# Varying a minibinder against a 2Fe-2S ferredoxin

Target, ferredoxin (2Fe-2S): MSDADTDVWDVTIEIPADADLEEAGETHTIRVGSEEYILAAAREQGLWVPADCQQGWCITCAATVLEGDVDQSDAKRYYSEDADADFALICTAKPNSDVTLKVGAHEELLRHRADTDRPPGSSKL

Starting binder: SEEERRELKLRAWEIIAFMDQIRWRMSDEDRERAERMSEELLQARDALEGMRKAARLLLEIARKIGMTEEEIKRKMRRYEKDGFFEFFMRMAQ

Predicted complex (target, then binder):
């Protein structure tokens, strides 16, 4: 009857070896529903990744999408230049496929925002 | 040089990004102060002096909302690997 089959994807999260985290250098695969935020699912499984606002305003939760597709429609401050460079804000990102992400991309996104003359996250700027 | 200007712009962007990280914890009054100082930083003729003023205000606010120096360092270290914490604290002196 219902068309609402469970769309659940494998989301692989790579944590850089030089991250200031206990999980540095680890790779984790979690199951994430297509209507779930990747950050929330990771934290439910005890995987700590950086986030502050959790509403897509700040860049703390920035990641690079290495494979797959994510839905960023809930992000409050996400530019086409960010998408063109394969950045995602995982606090409001939902998987549209199996996805591989490398977290800890906040510095790369900040430099990208400065280079493309886009504010670092605040709408008022 | 253009590279030096780009590096100063990155430092200014880092300060504004820190403001955005913690703005949800600020009172309405302090949020307005921080946003006004961010605008002044972006318009400053002397970029370093603008950054000093912004860093001093943001450190004051961070302390008011209960952040320890270690918490500030961690928030800056986690996504700022080019020595931003030390720079910020120098600017805030």
């Amino acid at each position: 009857m219902s068309d609402a089959d469970t769309d659940v994807w494998d989301v692989t999260i790579e944590i850089p070896a030089d991250a200031d985290l206990e999980e540095a250098g680890e790779t984790h695969t979690i199951r994430v529903g297509s209507e779930e935020y990747i950050l929330a699912a990771a934290r439910e499984q005890g995987l700590w990744v950086p986030a502050d606002c959790q509403q897509g305003w700040c860049i703390t939760c920035a990641a690079t999408v290495l494979e797959g597709d994510v839905d960023q429609s809930d992000a409050k401050r996400y530019y086409s230049e960010d998408a063109d460079a394969d950045f995602a804000l995982i606090c409001t990102a939902k998987p549209n496929s199996d996805v591989t992400l490398k977290v800890g991309a906040h510095e790369e996104l900040l430099r990208h925002r400065a280079d493309t003359d886009r504010p670092p996250g605040s709408s008022k700027l | 040089s253009e590279e030096e200007r780009r590096e100063l712009k990155l430092r200014a962007w880092e300060i504004i990004a820190f403001m955005d990280q913690i703005r949800w914890r600020m009172s309405d009054e302090d949020r307005e102060r921080a946003e006004r100082m961010s605008e002044e930083l972006l318009q400053a003729r002397d970029a370093l002096e603008g950054m000093r003023k912004a860093a001093r205000l943001l450190l004051e606010i961070a302390r008011k909302i209960g952040m320890t120096e270690e918490e500030i360092k961690r928030k800056m270290r986690r996504y700022e690997k080019d020595g931003f914490f030390e720079f910020f604290m120098r600017m805030a002196q």

All structures and effects on binding below were computed, not measured.

## Trial 1: L10I

Leu10, in the binder's first helix, rested against the target's Leu110 and Arg111. The predicted effect of L10I was favorable for binding, and this variant became the baseline. Ile10 kept only the Arg111 contact, while binder Glu7 gained a salt bridge to that arginine. Isoleucine's branching may have seated the helix better.

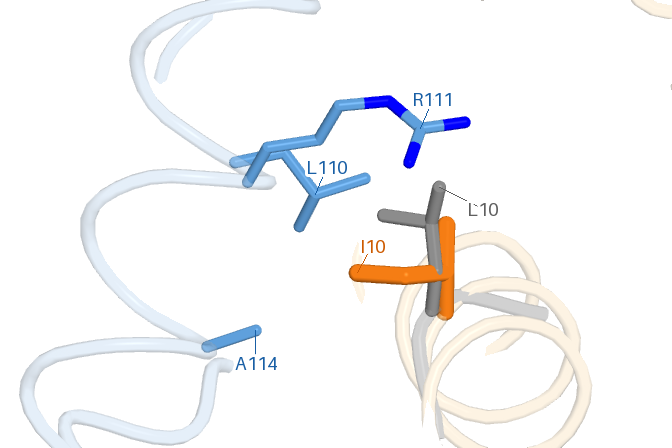
L10I beside target Leu110, Arg111 and Ala114, with the old side chain gray, the new one orange and target residues blue. These views use one predicted model apiece and draw its polar contacts as dashes; the discussion ignores those that don't recur across predictions.

## Trial 2: A17I and R78K

Ala17, in helix 1, grazed target Leu110 and Pro120, and Arg78, in helix 4, lay against target Pro50. Predicted affinity after A17I and R78K stood far below that of the baseline, so both were dropped. No reliable binding pose emerged, leaving no contacts to interpret. Crowding by isoleucine was one possibility, but neither change was tested alone.

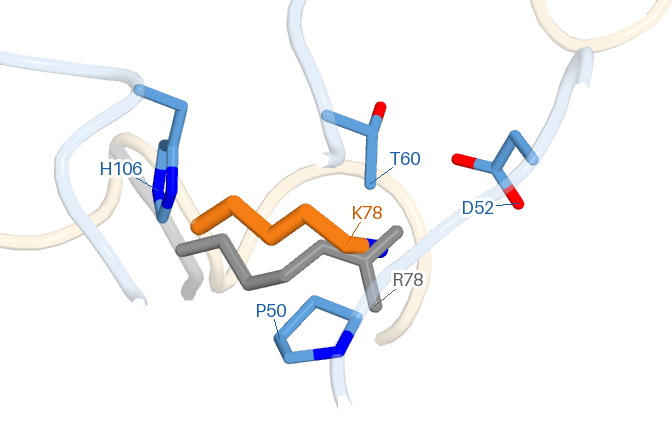
R78K with target Pro50, Asp52, Thr60 and His106.

## Trial 3: R6E

Arg6, early in helix 1, formed a salt bridge with target Asp115 and sat near the like-charged target Arg111. When R6E was put into the binder, modelled affinity fell, and Arg6 stayed. Glu6 made no lasting contact with the target. Replacing Asp115's partner with another negative charge probably outweighed any relief from repulsion by Arg111.

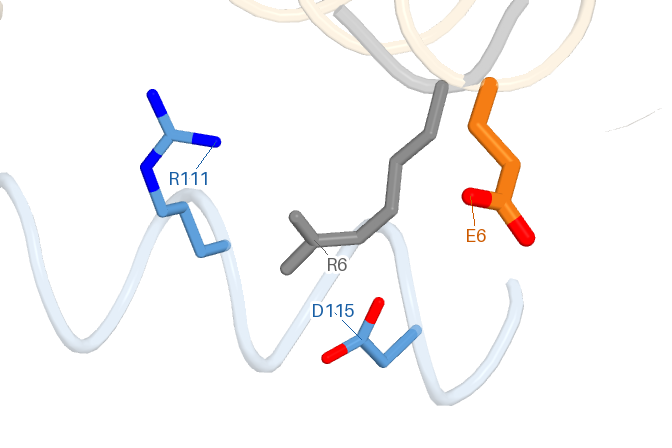
R6E with target Arg111 and Asp115.

## Trial 4: I10T and D82E

Ile10 leaned on target Arg111, while Asp82, in a binder loop, lay near the similarly charged target Glu107. Together, I10T and D82E were predicted to be unfavorable for binding and were discarded. Thr10 only brushed the target. Glu82 gained a salt bridge to Arg111 but remained near Glu107. Poorer packing by the smaller, polar threonine may have outweighed that new attraction.

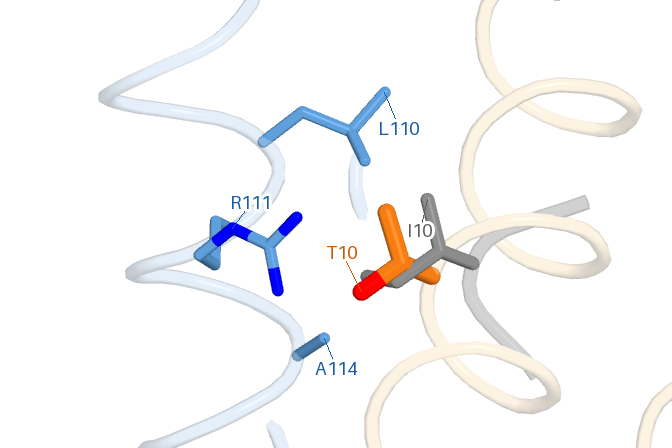
I10T with target Leu110, Arg111 and Ala114.

## Trial 5: K75N and R78L

In helix 4, Lys75 paired with target Asp52, and Arg78 touched target Pro50. Computed affinity after K75N and R78L stood below that of the baseline, which was retained. Asn75 had no stable partner, while Leu78 met target Thr60 and His106, hydrogen bonding to the latter through its backbone. Removing both positive charges near Asp52 may have been costly.

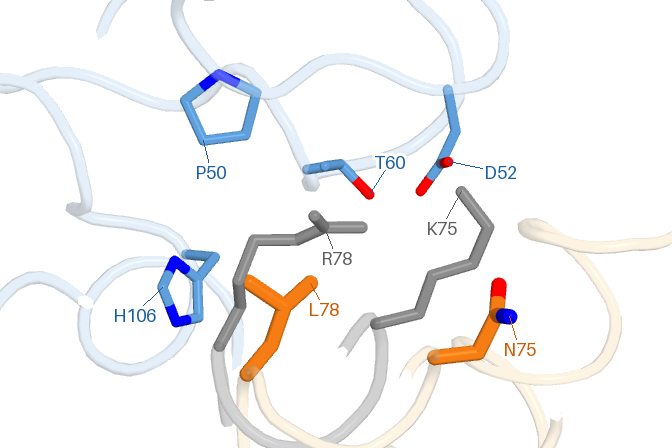
K75N and R78L with target Pro50, Asp52, Thr60 and His106.

## Trial 6: W24R

Trp24, late in helix 1, made only glancing contact with target Asp52 and Cys53. When W24R went in, predicted affinity held, and the baseline was unchanged. Arg24 hydrogen bonded to target Gln55, but a surface hydrogen bond competes with water and may have added little.

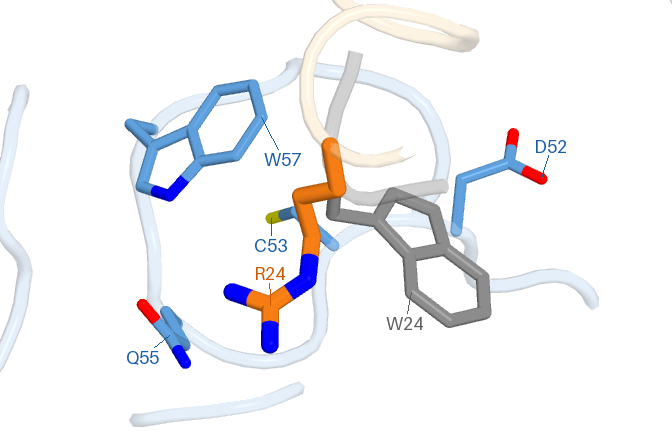
W24R with target Asp52, Cys53, Gln55 and Trp57.

## Trial 7: R23A and W24M

Binder Arg23 touched the target's Trp57 and hydrogen bonded to its Ser122 backbone, but lay near its positive Arg77. Neighboring Trp24 was scarcely engaged. The computed effect of R23A with W24M was favorable for binding, and both entered the baseline.

Met24 settled against Trp57, which Ala23 only grazed. Relief of charge repulsion, flexible methionine fitting against an aromatic ring, or both could have contributed.

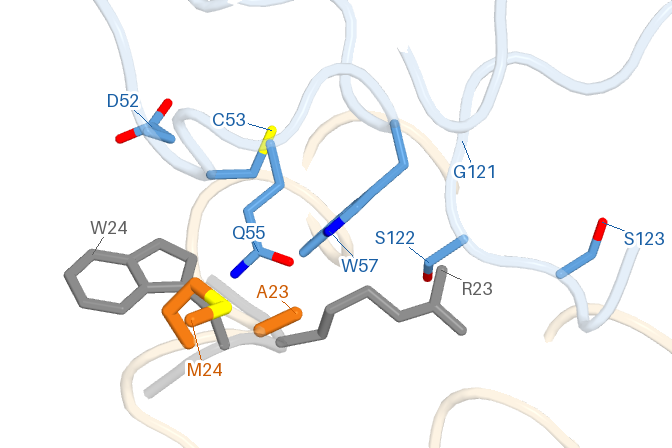
R23A and W24M with target residues including Trp57 and Ser122.

## Trial 8: E14A

Glu14, midway along helix 1, lay against target Leu110. Expected affinity after E14A stood level with the baseline's, so Glu14 remained. Ala14 hardly reached the leucine, suggesting that this packing contributed little.

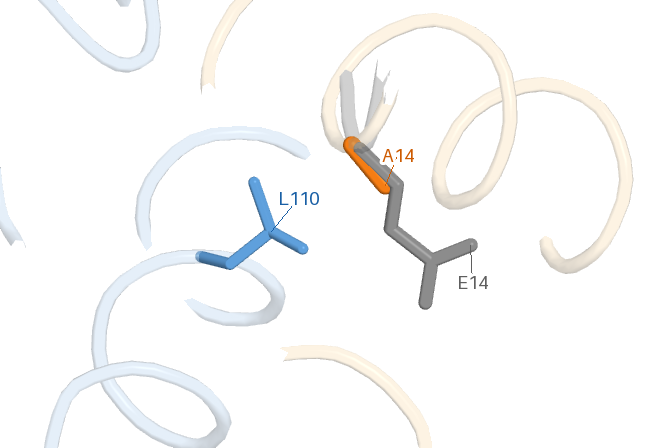
E14A with target Leu110.

## Trial 9: E39K

Glu39, in helix 2, just reached target Lys124. When E39K was introduced, modelled affinity held, and the change was not kept. Lys39 found no steady partner. The position was probably too peripheral for its charge to matter.

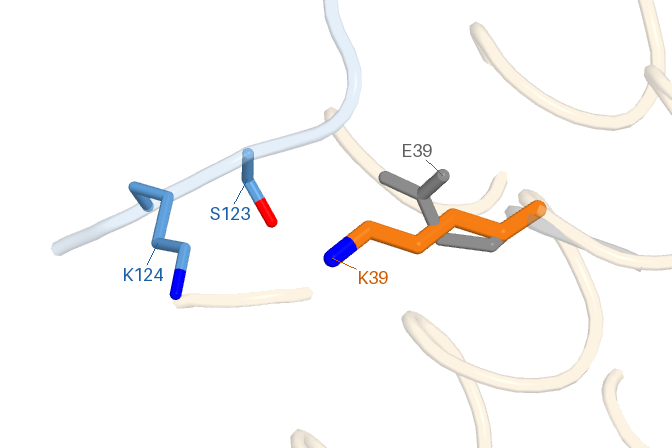
E39K with target Ser123 and Lys124.

## Trial 10: K75F

Binder Lys75 still formed its salt bridge with target Asp52. K75F was predicted to be neutral for binding and was not adopted. Phe75 merely skimmed Asp52, so the bridge appeared dispensable. The loss in trial 5 may therefore have come from R78L or the combination, although asparagine was never tested alone.

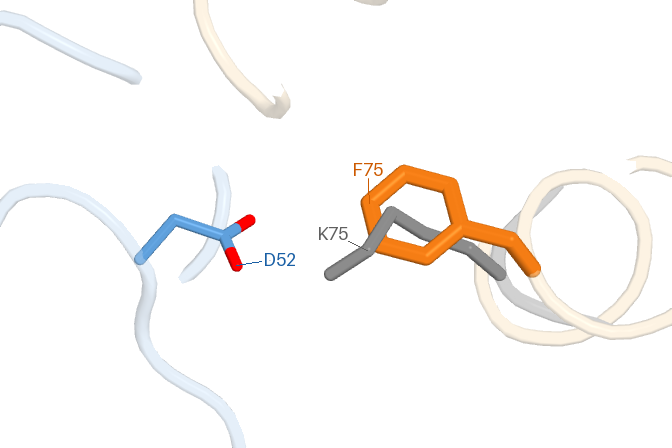
K75F with target Asp52.

## Trial 11: Y79E

Tyr79, in helix 4, rested on target Pro50 and His106. Predicted affinity after Y79E was about that of the baseline, which kept its tyrosine. Glu79 made only faint contact with target Thr60, His106, Glu107 and Leu110, so the aromatic ring seemed unnecessary.

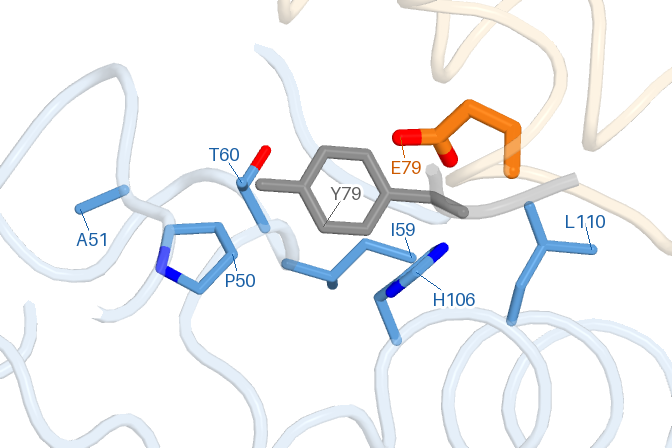
Y79E with target residues including Pro50, Thr60, His106 and Leu110.

## Trial 12: E80T

Glu80, in the loop after binder helix 4, touched and hydrogen bonded to target His106. With E80T in place, computed affinity held, and the baseline stood. The shorter Thr80 only brushed target His106 and Glu107, implying that the hydrogen bond had offered little net benefit.

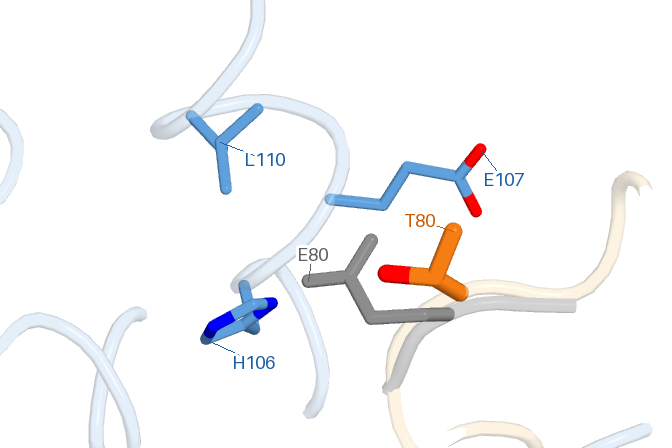
E80T with target His106, Glu107 and Leu110.

## Trial 13: Q21M and M24Q

In helix 1, Gln21 lay against target Asp52 and Met24 against target Trp57. The modelled effect of Q21M with M24Q was unfavorable for binding, and neither was kept.

Both positions retained their partners, with Met21 also reaching target His106 and Gln24 target Cys53. Chemical matching may have mattered more than added contact, since the swap put a nonpolar group beside a charge and a polar amide against an aromatic ring.

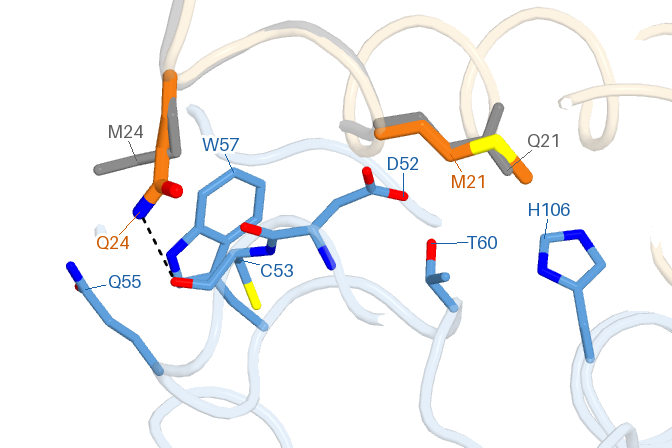
Q21M and M24Q with target residues including Asp52, Cys53, Trp57 and His106.

## Trial 14: Y79D and K81L

Tyr79 touched target Pro50 and His106, while Lys81, in the following binder loop, formed a salt bridge with target Asp18. Expected affinity after Y79D and K81L stood below the baseline's, and the pair was dropped.

Asp79 grazed target His106 and Glu107, and Leu81 lay against Glu107. Since Y79E was tolerated, the lost salt bridge was a plausible cause, though aspartate need not behave like glutamate.

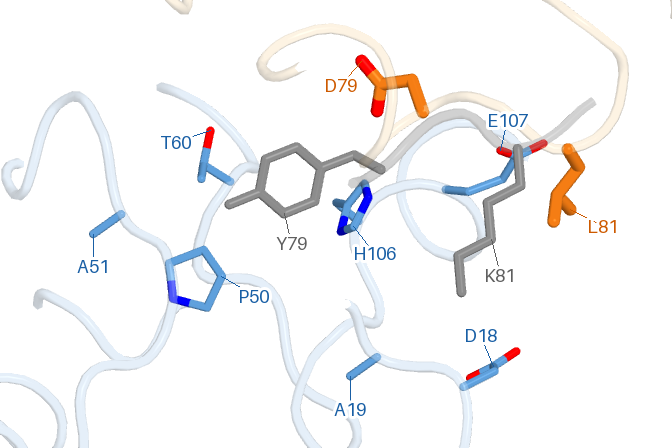
Y79D and K81L with target residues including Asp18, Pro50, His106 and Glu107.

## Trial 15: W13Y

Trp13, in helix 1, nestled among target Leu110, Arg113, Ala114, Arg118, Pro119 and Pro120, hydrogen bonding to the Arg118 backbone. When W13Y was put into the binder, predicted affinity rose, giving a new baseline.

Tyr13 kept those neighbors without the hydrogen bond. Binder Leu42 reached Pro119, and binder Asp20 regained a salt bridge to target Arg77 while losing a hydrogen bond to the target's Ser122 backbone. The smaller ring may have let the surrounding interface settle better.

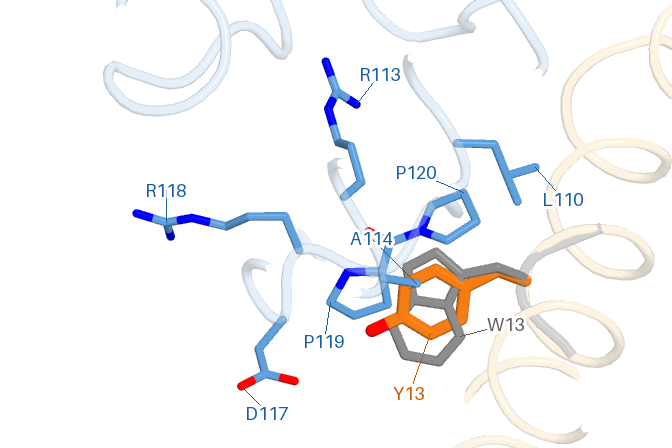
W13Y with target residues including Leu110, Arg113, Arg118 and Pro120.

## Trial 16: D20V

Asp20, in helix 1, touched the target's Trp57, paired with its Arg77 and hydrogen bonded to its Gly121 backbone. D20V was predicted to be unfavorable for binding and was discarded. Val20 packed against target Trp57 and Cys58, which apparently could not make up for the lost polar interactions.

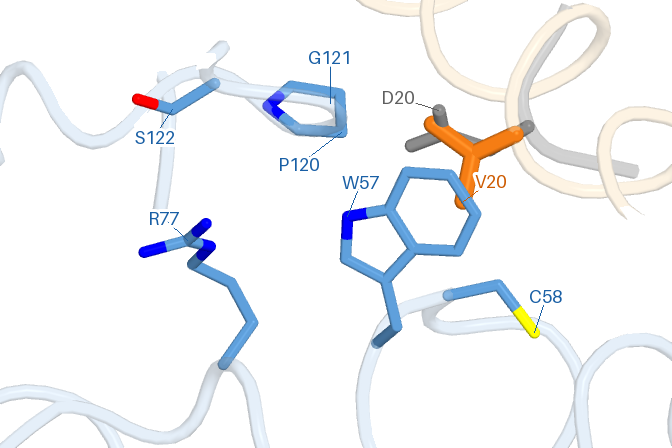
D20V with target residues including Trp57, Cys58, Arg77 and Gly121.

## What the target wanted

The best design carried L10I, W13Y, R23A and W24M, and its predicted binding was far better than that of the start.

Final binder: SEEERRELKIRAYEIIAFMDQIAMRMSDEDRERAERMSEELLQARDALEGMRKAARLLLEIARKIGMTEEEIKRKMRRYEKDGFFEFFMRMAQ

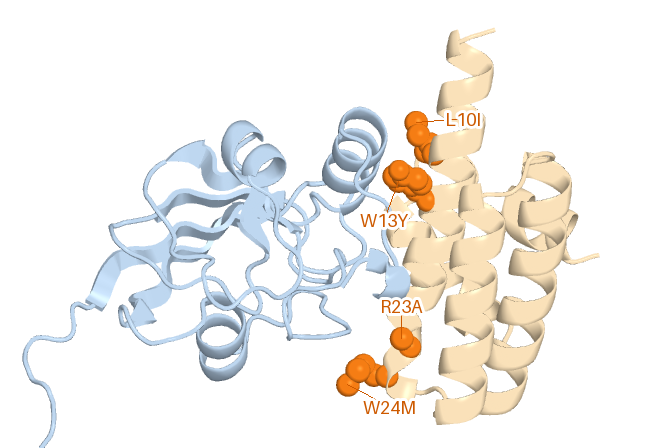
The final complex, with the target pale blue, the binder pale orange and the side chains changed by L10I, W13Y, R23A and W24M as orange spheres.

The predictions favored an interface carried mainly by binder helix 1. Position 6 suited a positive side chain facing target Asp115, position 10 preferred isoleucine against target Arg111, and position 13 preferred tyrosine to tryptophan between target Leu110 and Pro120. Position 20 did better with aspartate than valine near target Arg77 and Gly121. Alanine at 23 and methionine at 24 were favored as a pair beside target Trp57.

Less certainly, because the evidence came from paired changes, the predictions favored keeping the binder's small Ala17, polar Gln21 and positive Arg78 and Lys81. They argued against an acid at position 6, swapping the polar and nonpolar residues at 21 and 24, and especially combining A17I with R78K. Single changes at binder positions 14, 39, 75, 79 and 80 mattered little, so a visible contact did not by itself mark a residue as important for predicted binding.